The surface that this nanobody covered belonged to a helix-turn-helix domain-containing protein from Gammaproteobacteria. It was built from helices and adjoining loops, with aromatic and methionine side chains lying among polar and charged ones.

Target sequence: MAVSIGMRKAYVYESLPATAKVLMDLLQMHWHNERPVAYGVREAAEKIGCNRNTACKAFKILQERGFINCANESLFNSKTGSKTREWRLTWMPFDYKNPSHKWEKWQPEK

Starting nanobody (VHH): QVQLQESGGGLVQAGGSLRLSCAASGSVTSNDYMGWYRQAPGKQREFVAISKPLGVDYAGSVKGRFTISRDNAKNTVYLQMNSLEPEDTAVYYCNVLIFPIHYWGQGTQVTVSA

The predicted pose of the binder on its target:
């Protein structure tokens, strides 16, 4: 029963490669309100079932379209906790911020 | 399409309790996240609690006082609010996340008097 699942989404989400959609699901499963999601390319490749280059591209696409922001580059304690990149999921709440809708307005460049 | 029916708001004295309910209909399933946000006058809307298939999560300011629960057969989420404080005064909004889109109720007013 595929009622309108595909129709309830903005083009930005619906046009993502399948690997990027799976990555979003994996990130959401680890979401917690008070801290960013620690998830790296190696873990993603393993869970998606793809090579690391493909997983890396999935992270880049999500970042370019505004679904995720890298939290540990600006804030971090880059000294010790920075072995795995940490991500803010913009479609989820985070401590003091509501979800944003800016990923819905992304448009491809020509 | 998603329809959200909220109830349970009202006026209560500090230290009291209220229970909010939100029934969801339309295309909502048990795998969709349901939760509560609130907005006090002059402030941005903030996260309160969310029910996920694999657990729950709370804002730090309500942990230990609020409990979210869900009846999947009725697609209904509840927020039990105990030990209410005047700072909890806000419009409380039901939220459903049908990944990755959020849907919102109209809100129900909760007022906690000293």
């Amino acid at each position: 029963m595929a009622v309108s699942i595909g129709m309830r989404k903005a083009y930005v989400y619906e046009s993502l490669p399948a690997t990027a959609k799976v990555l979003m699901d994996l990130l959401q499963m680890h979401w917690h309100n008070e801290r960013p999601v620690a998830y790296g390319v190696r873990e993603a490749a393993e869970k998606i079932g793809c090579n690391r280059n493909t997983a890396c591209k999935a992270f880049k696409i999500l970042q370019e379209r505004g679904f995720i922001n890298c939290a540990n580059e600006s804030l971090f304690n880059s000294k010790t906790g920075s072995k795995t990149r940490e991500w803010r999921l913009t479609w989820m709440p985070f401590d003091y911020k509501n979800p944003s809708h800016k990923w819905e307005k992304w448009q491809p460049e020509k | 399409q998603v329809q959200l029916q909220e109830s349970g708001g009202g006026l209560v004295q500090a230290g009291g309790s209220l229970r909010l309910s939100c029934a969801a209909s339309g295309s909502v399933t048990s795998n969709d996240y349901m939760g509560w946000y609130r907005q006090a006058p002059g402030k941005q809307r903030e996260f309160v609690a969310i029910s996920k298939p694999l657990g729950v999560d709370y804002a730090g300011s309500v942990k230990g006082r609020f409990t979210i629960s869900r009846d999947n057969a009725k697609n209904t989420v509840y927020l039990q609010m105990n030990s209410l404080e005047p700072e909890d005064t806000a419009v409380y909004y039901c939220n459903v996340l049908i990944f990755p889109i959020h849907y919102w109720g109209q809100g129900t007013q909760v007022t906690v008097s000293a």

Numbering runs sequentially along each chain and follows no antibody scheme. All structures and effects on binding here were computed, and none was measured at the bench.

At the start, the binder's CDR3 lay against target Y13, M24, Q28, W91, M92, P99 and W103. CDR1 also reached target Q28 and M92, CDR2 covered target W31 and N33, and the framework added further contacts. Each variant was built on, and compared with, the best design up to that point, called the reference. All substitutions were in the binder.

## Variant 1: Y33→K

Y33→K in CDR1 was predicted to be deleterious. The tyrosine had rested on target Q28 and M92, whereas the lysine variant could not be placed reliably. A charged side chain was probably a poor partner for the methionine.

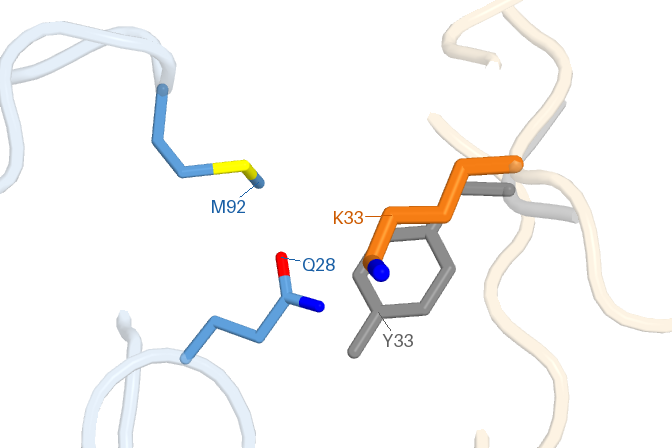
Y33→K beside target Q28 and M92, with the old side chain in gray, the new one in orange and target residues in blue. Throughout, dashed lines are the polar contacts of just the one model drawn; only those that persist from model to model count as bonds in the text.

## Variant 2: K52→R, P100→D

Predicted binding was much weaker with K52→R in CDR2 and P100→D in CDR3. The lysine had lain against target W31, and the proline among target Y13, W91 and W103. No dependable complex emerged. Burying a carboxylate among aromatic rings is usually costly, although the arginine may also have contributed.

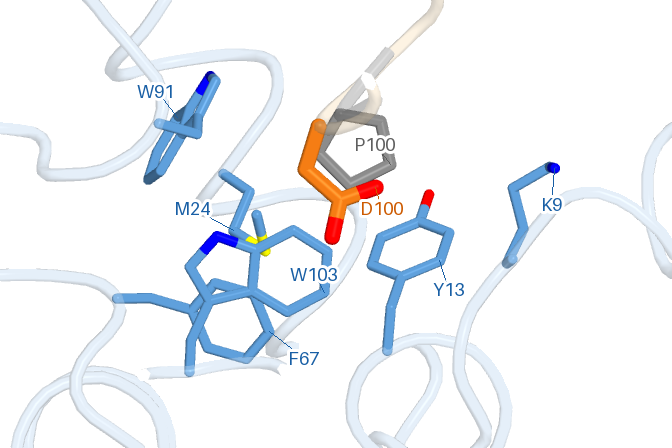
P100→D laid onto the earlier design's pose, near target Y13, W91 and W103.

## Variant 3: K52→L, D57→M, F99→H

K52→L and D57→M in CDR2, with F99→H in CDR3, underperformed in silico. Both CDR2 residues had touched target W31, and the aspartate had hydrogen-bonded to the backbone of target N33. The phenylalanine had spanned target Y13, M24, Q28 and W91. The new binding mode was too uncertain to show which change mattered.

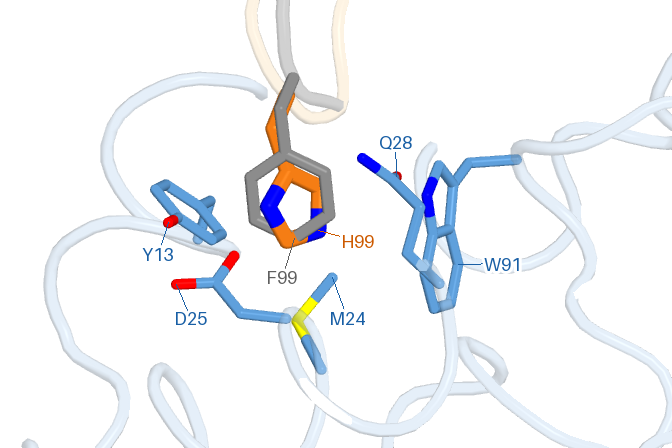
F99→H with target Y13, M24, D25, Q28 and W91.

## Variant 4: Y58→R, L97→R

Y58→R in CDR2 and L97→R in CDR3 were computed to be strongly unfavorable. The tyrosine had only grazed target N33 and E34, while the leucine had made a hydrophobic contact with target M92. A charge beside that methionine was a plausible cause, but there was no trustworthy pose to check.

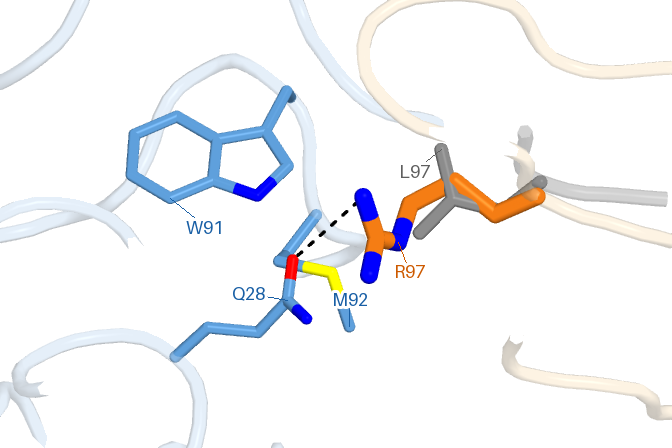
L97→R near target Q28, W91 and M92.

## Variant 5: Y58→P

Y58→P was predicted to be beneficial, and this variant became the reference. The tyrosine's marginal contact with target N33 and E34 disappeared, and the proline made no lasting contact of its own.

Elsewhere, framework F47 gained packing and a backbone-to-backbone hydrogen bond with target Y96, and binder H102 reached target H101. Framework R45 lost its backbone hydrogen bond to target N98. Since proline restricts the backbone, the benefit may have come indirectly, through how neighboring segments sat on the target.

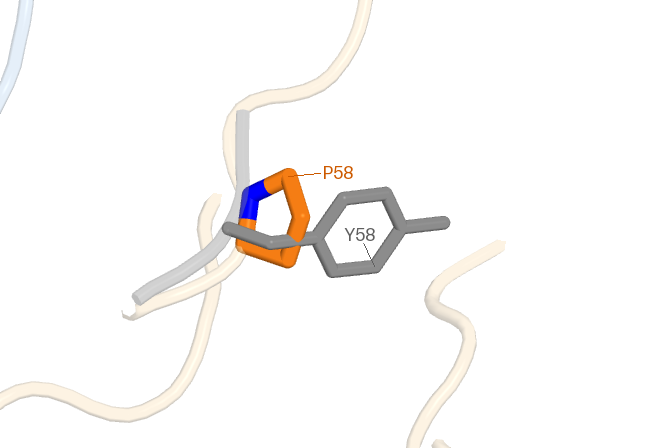
Y58→P, with no target residue close enough to be drawn.

## Variant 6: A59→V, F99→Y, H102→L

A59→V in CDR2, with F99→Y and H102→L in CDR3, sharply reduced predicted binding. Position 59 exchanged contact with target Y96 for W31 and N33. The new tyrosine hydrogen-bonded to target D25 but lacked the phenylalanine's contact with target W91. The leucine kept target H101, while losing target P99 and the histidine's hydrogen bond to the W91 backbone. The loosened hold on W91 may have outweighed the new polar bonds.

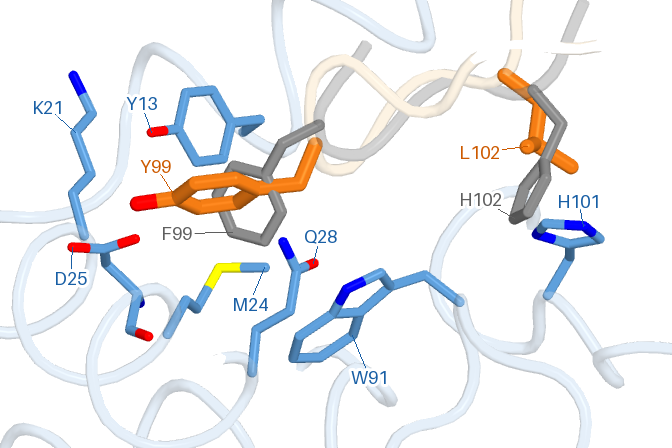
F99→Y and H102→L with target Y13, D25, W91 and H101.

## Variant 7: L97→Y, F99→I, H102→D

The CDR3 substitutions L97→Y, F99→I and H102→D were computed to be unfavorable. Position 97 kept target M92 but traded W91 for P93, and the isoleucine retained the phenylalanine's partners while adding target D25. The aspartate lost the bond to the target W91 backbone and only brushed P99 and H101. Binder F47 also lost its backbone bond to target Y96, so several changes could have been responsible.

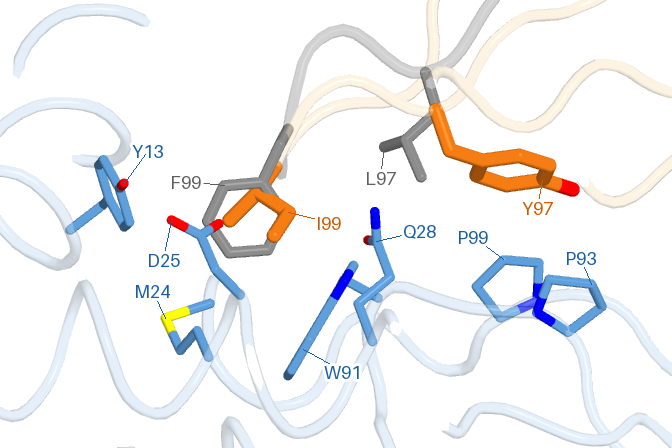
F99→I and L97→Y with target M24, D25, W91 and P93.

## Variant 8: Y33→H

Y33→H was predicted to be strongly deleterious. The tyrosine's packing on target Q28 and M92 gave way to a poorly defined complex. Histidine is aromatic but smaller and more polar, which suggested that this site valued hydrophobic surface more than a ring as such.

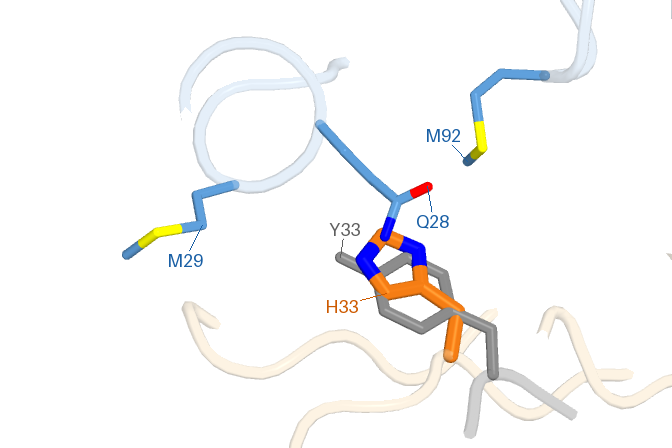
Y33→H beside target Q28, M29 and M92.

## Variant 9: Y33→M, P100→R

Y33→M with P100→R underperformed by a wide margin in silico. The tyrosine had covered target Q28 and M92, and the proline had nestled against target Y13, W91 and W103. Neither replacement could be located with confidence. A long, charged arginine seemed ill suited to that aromatic cluster, though its effect was not isolated.

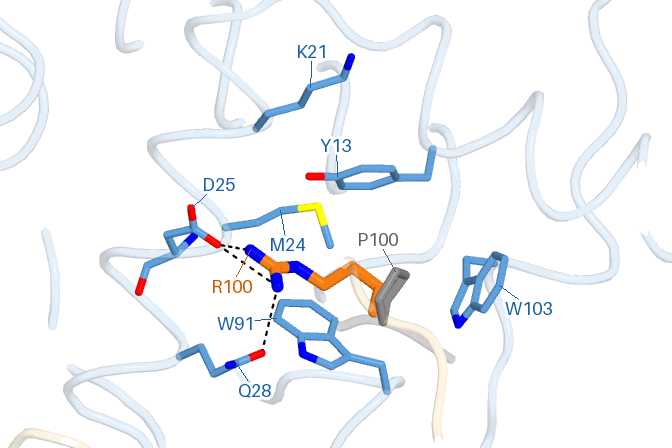
P100→R with target Y13, D25, W91 and W103.

## Variant 10: F99→N, H102→Y

Predicted binding was much stronger with F99→N and H102→Y, and both joined P58 in the new reference. In place of the phenylalanine's packing, the asparagine hydrogen-bonded to target D25, Q28 and W91. An amide both donates and accepts hydrogen bonds, which probably suited the polar groups of this mixed site.

The tyrosine preserved the histidine's bond to the target W91 backbone and its packing on target P99 and H101. Binder P100 also reached target F67. The backbones of framework R45 and F47 bonded to target N98, while F47 gave up target W31, N33 and its bond to Y96. This variant alone could not divide the credit between the substitutions.

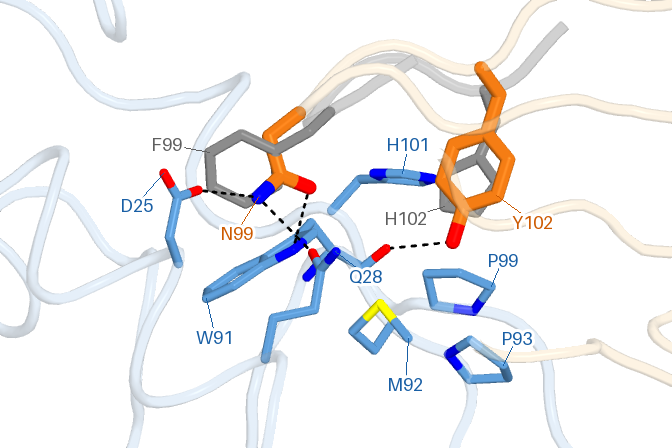
F99→N and H102→Y with target D25, Q28, W91, P99 and H101.

## Variant 11: Y33→L, P100→D, Y102→F

Y33→L, P100→D and Y102→F were computed to be highly unfavorable. The tyrosines at 33 and 102 had hydrogen-bonded to the backbones of target Q28 and W91, respectively, and neither replacement had a hydroxyl. The aspartate again put a charge where proline had met aromatic rings. Without a reliable structure, these remained candidate explanations.

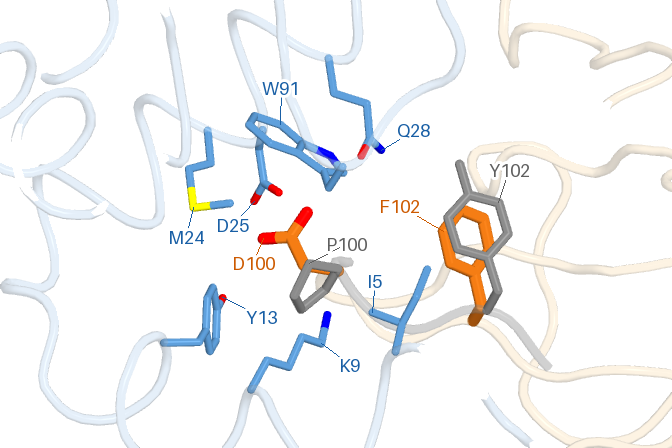
P100→D and Y102→F with target K9, Y13, M24 and W91.

## Variant 12: N99→W

N99→W greatly reduced predicted binding. The hydrogen bonds to target D25, Q28 and W91 were replaced by packing on target Y13, M24, F67, W91 and W103. Binder P100 meanwhile lost target F67 and W91, so the bulky indole apparently took over space that its neighbor had used.

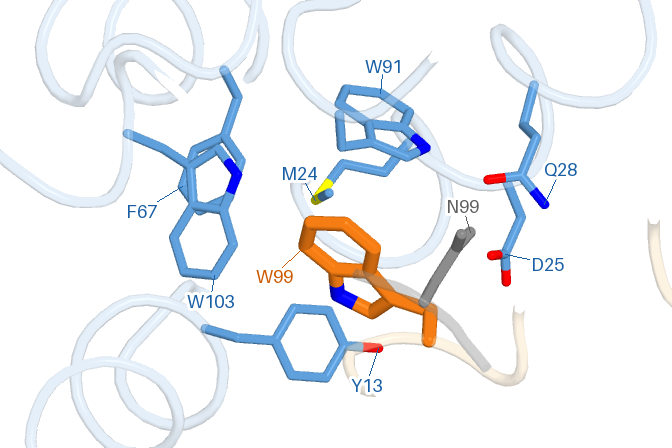
N99→W among target Y13, M24, F67, W91 and W103.

## Variant 13: P100→E

Predicted binding was far weaker with P100→E. The nanobody shifted, and position 100 left target Y13, F67 and W103, keeping W91 and meeting M7. The glutamate formed a salt bridge with target R8 but sat near the like charge of target D25, and binder N99 lost its bonds to D25 and Q28. The new ion pair apparently could not repay the disruption.

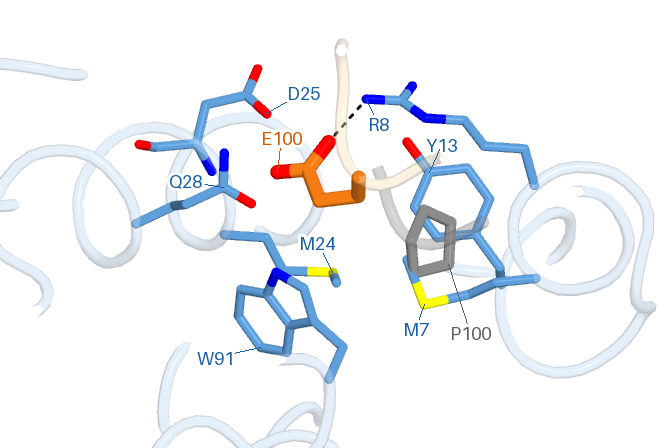
P100→E with target M7, R8, D25 and W91.

## Variant 14: Y33→F, N99→M, I101→M

Y33→F, N99→M and I101→M together outperformed the reference in silico, and all were carried forward. The phenylalanine kept the packing on target Q28 and M92 without the tyrosine's hydrogen bond. Binder M99 exchanged the asparagine's hydrogen bonds for packing across target Y13, M24, D25, Q28 and W91. Further along CDR3, M101 retained target W103 and added K9, while binder Y102 lost target P99.

Flexible methionines may have followed this surface closely without crowding binder P100, but no substitution was tested alone.

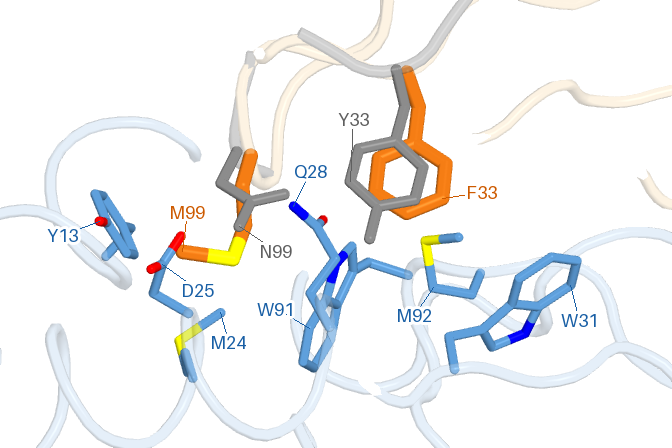
N99→M and Y33→F with target Y13, M24, D25, Q28, W91 and M92.

## Variant 15: Y102→H

Y102→H was predicted to be neutral, and the reference kept its tyrosine. Both rings hydrogen-bonded to the target W91 backbone and lay against target H101. Their equivalence hinted that F99→N had driven the gain in variant 10, although the surrounding sequence had since changed.

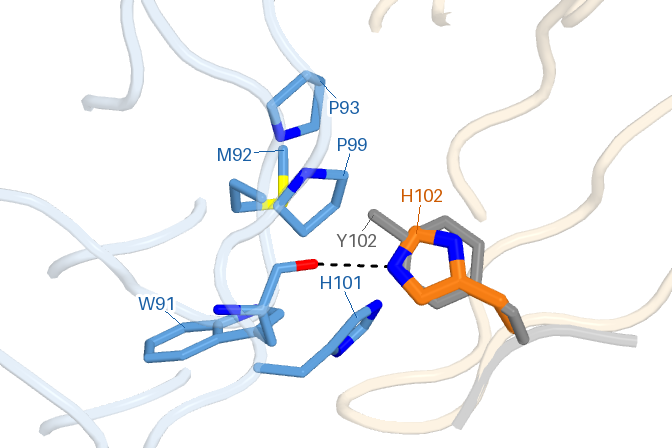
Y102→H near target W91, P99 and H101.

## Variant 16: M99→R, Y102→H

Predicted binding was reduced by M99→R with Y102→H. The arginine kept most of the methionine's packing, hydrogen-bonded to target Y13 and formed a salt bridge with target D25. The histidine preserved its position's contacts and had been neutral alone, which pointed to the arginine. Stripping water from its charge may have cost more than the new bonds returned.

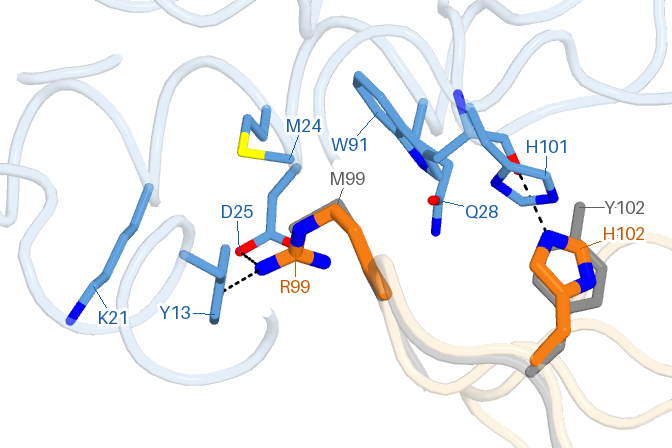
M99→R and Y102→H with target Y13, D25, W91 and H101.

## Variant 17: L97→T, P100→I, Y102→E

L97→T, P100→I and Y102→E were predicted to be severely deleterious. Where the leucine had pressed on target W91 and M92, the shorter threonine scarcely reached target Q28 and M92. Position 100 lost target F67, and the glutamate hydrogen-bonded to target H101 instead of the W91 backbone. Binder M99 and M101 also lost target Q28 and K9, respectively, suggesting a looser fit throughout CDR3.

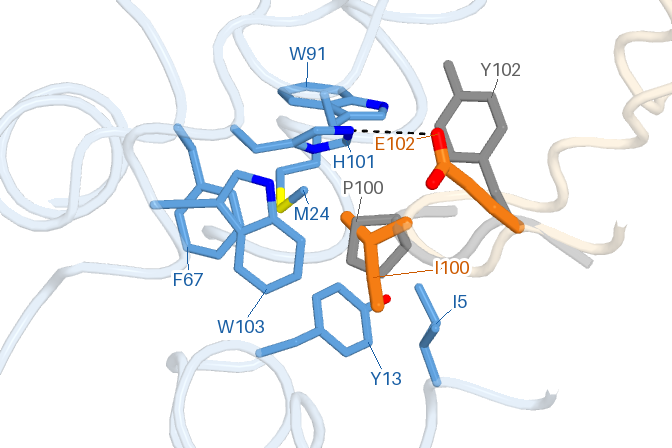
P100→I and Y102→E with target Y13, F67, W91, H101 and W103.

## Variant 18: F33→T, L97→H, P100→M

F33→T, L97→H and P100→M underperformed heavily in silico. Binder F33 and L97 had shared target M92, and the proline had occupied the aromatic cluster. The variant's placement was uncertain, so either added polarity around M92 or loss of the rigid proline could have been the cause.

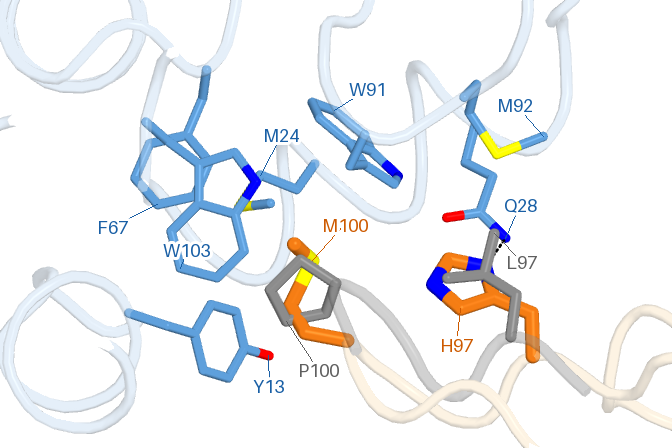
P100→M and L97→H with target Y13, F67, W91, M92 and W103.

## Variant 19: F33→L, M101→I

Predicted binding was essentially unchanged by F33→L with M101→I, and neither was retained. The leucine covered target Q28 and M92 as the phenylalanine had, and the isoleucine kept target W103 but lost K9. Unless the effects cancelled, neither the ring at 33 nor the K9 contact was essential.

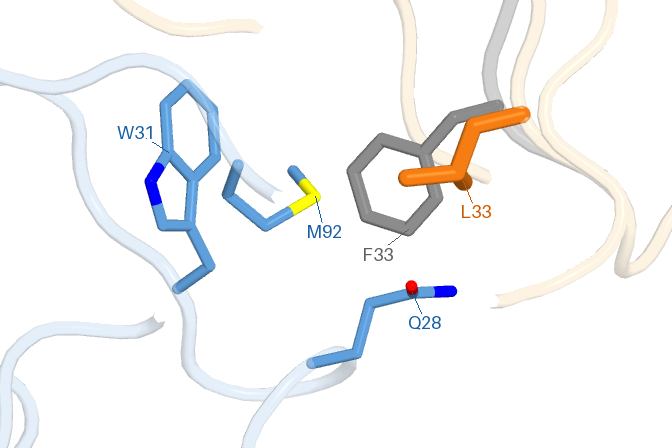
F33→L beside target Q28, W31 and M92.

## What the predictions favored

The best design was variant 14, which differed from the start by Y33→F, Y58→P, F99→M, I101→M and H102→Y. Its predicted binding was much stronger than that of the starting nanobody, and its interface was modelled with confidence.

Final sequence: QVQLQESGGGLVQAGGSLRLSCAASGSVTSNDFMGWYRQAPGKQREFVAISKPLGVDPAGSVKGRFTISRDNAKNTVYLQMNSLEPEDTAVYYCNVLIMPMYYWGQGTQVTVSA

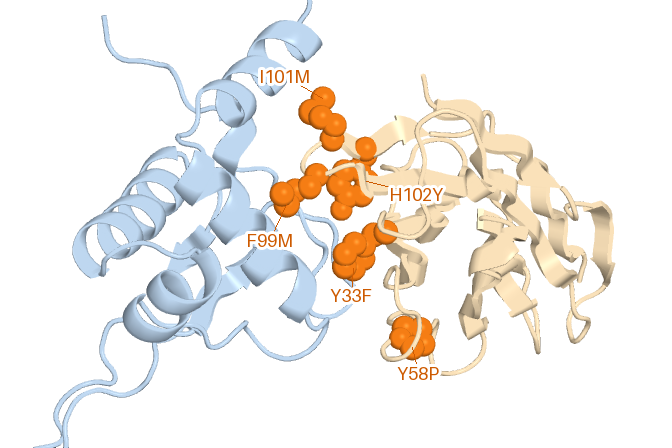
The whole final complex, with the target in pale blue, the binder in pale orange and side chains that differ from the start as orange spheres.

The predictions favored an interface carried by CDR3, with proline at 100 seated among target Y13, F67, W91 and W103. Every variant that replaced it fared far worse, although only glutamate was tried alone. Position 99 faced a mixed site, where improved designs used either asparagine for hydrogen bonds or methionine for flexible packing. Position 102 suited tyrosine or histidine, rings able to bond to the target W91 backbone, and 101 accepted methionine or isoleucine against target W103.

Around target M92, the favored designs kept leucine at 97 and a sizeable hydrophobic residue at 33, whether phenylalanine, leucine or tyrosine. Proline at 58 helped without steady contact. Binder I50, K52 and A59 covered target W31, and the framework lay along target P93, Y96, N98 and P99.

The predictions argued against lysine or histidine at 33, tryptophan or arginine at 99, and any charge at 100. They also gave no reward for chasing salt bridges to target R8 or D25 at the expense of a snug, uncharged CDR3 tip.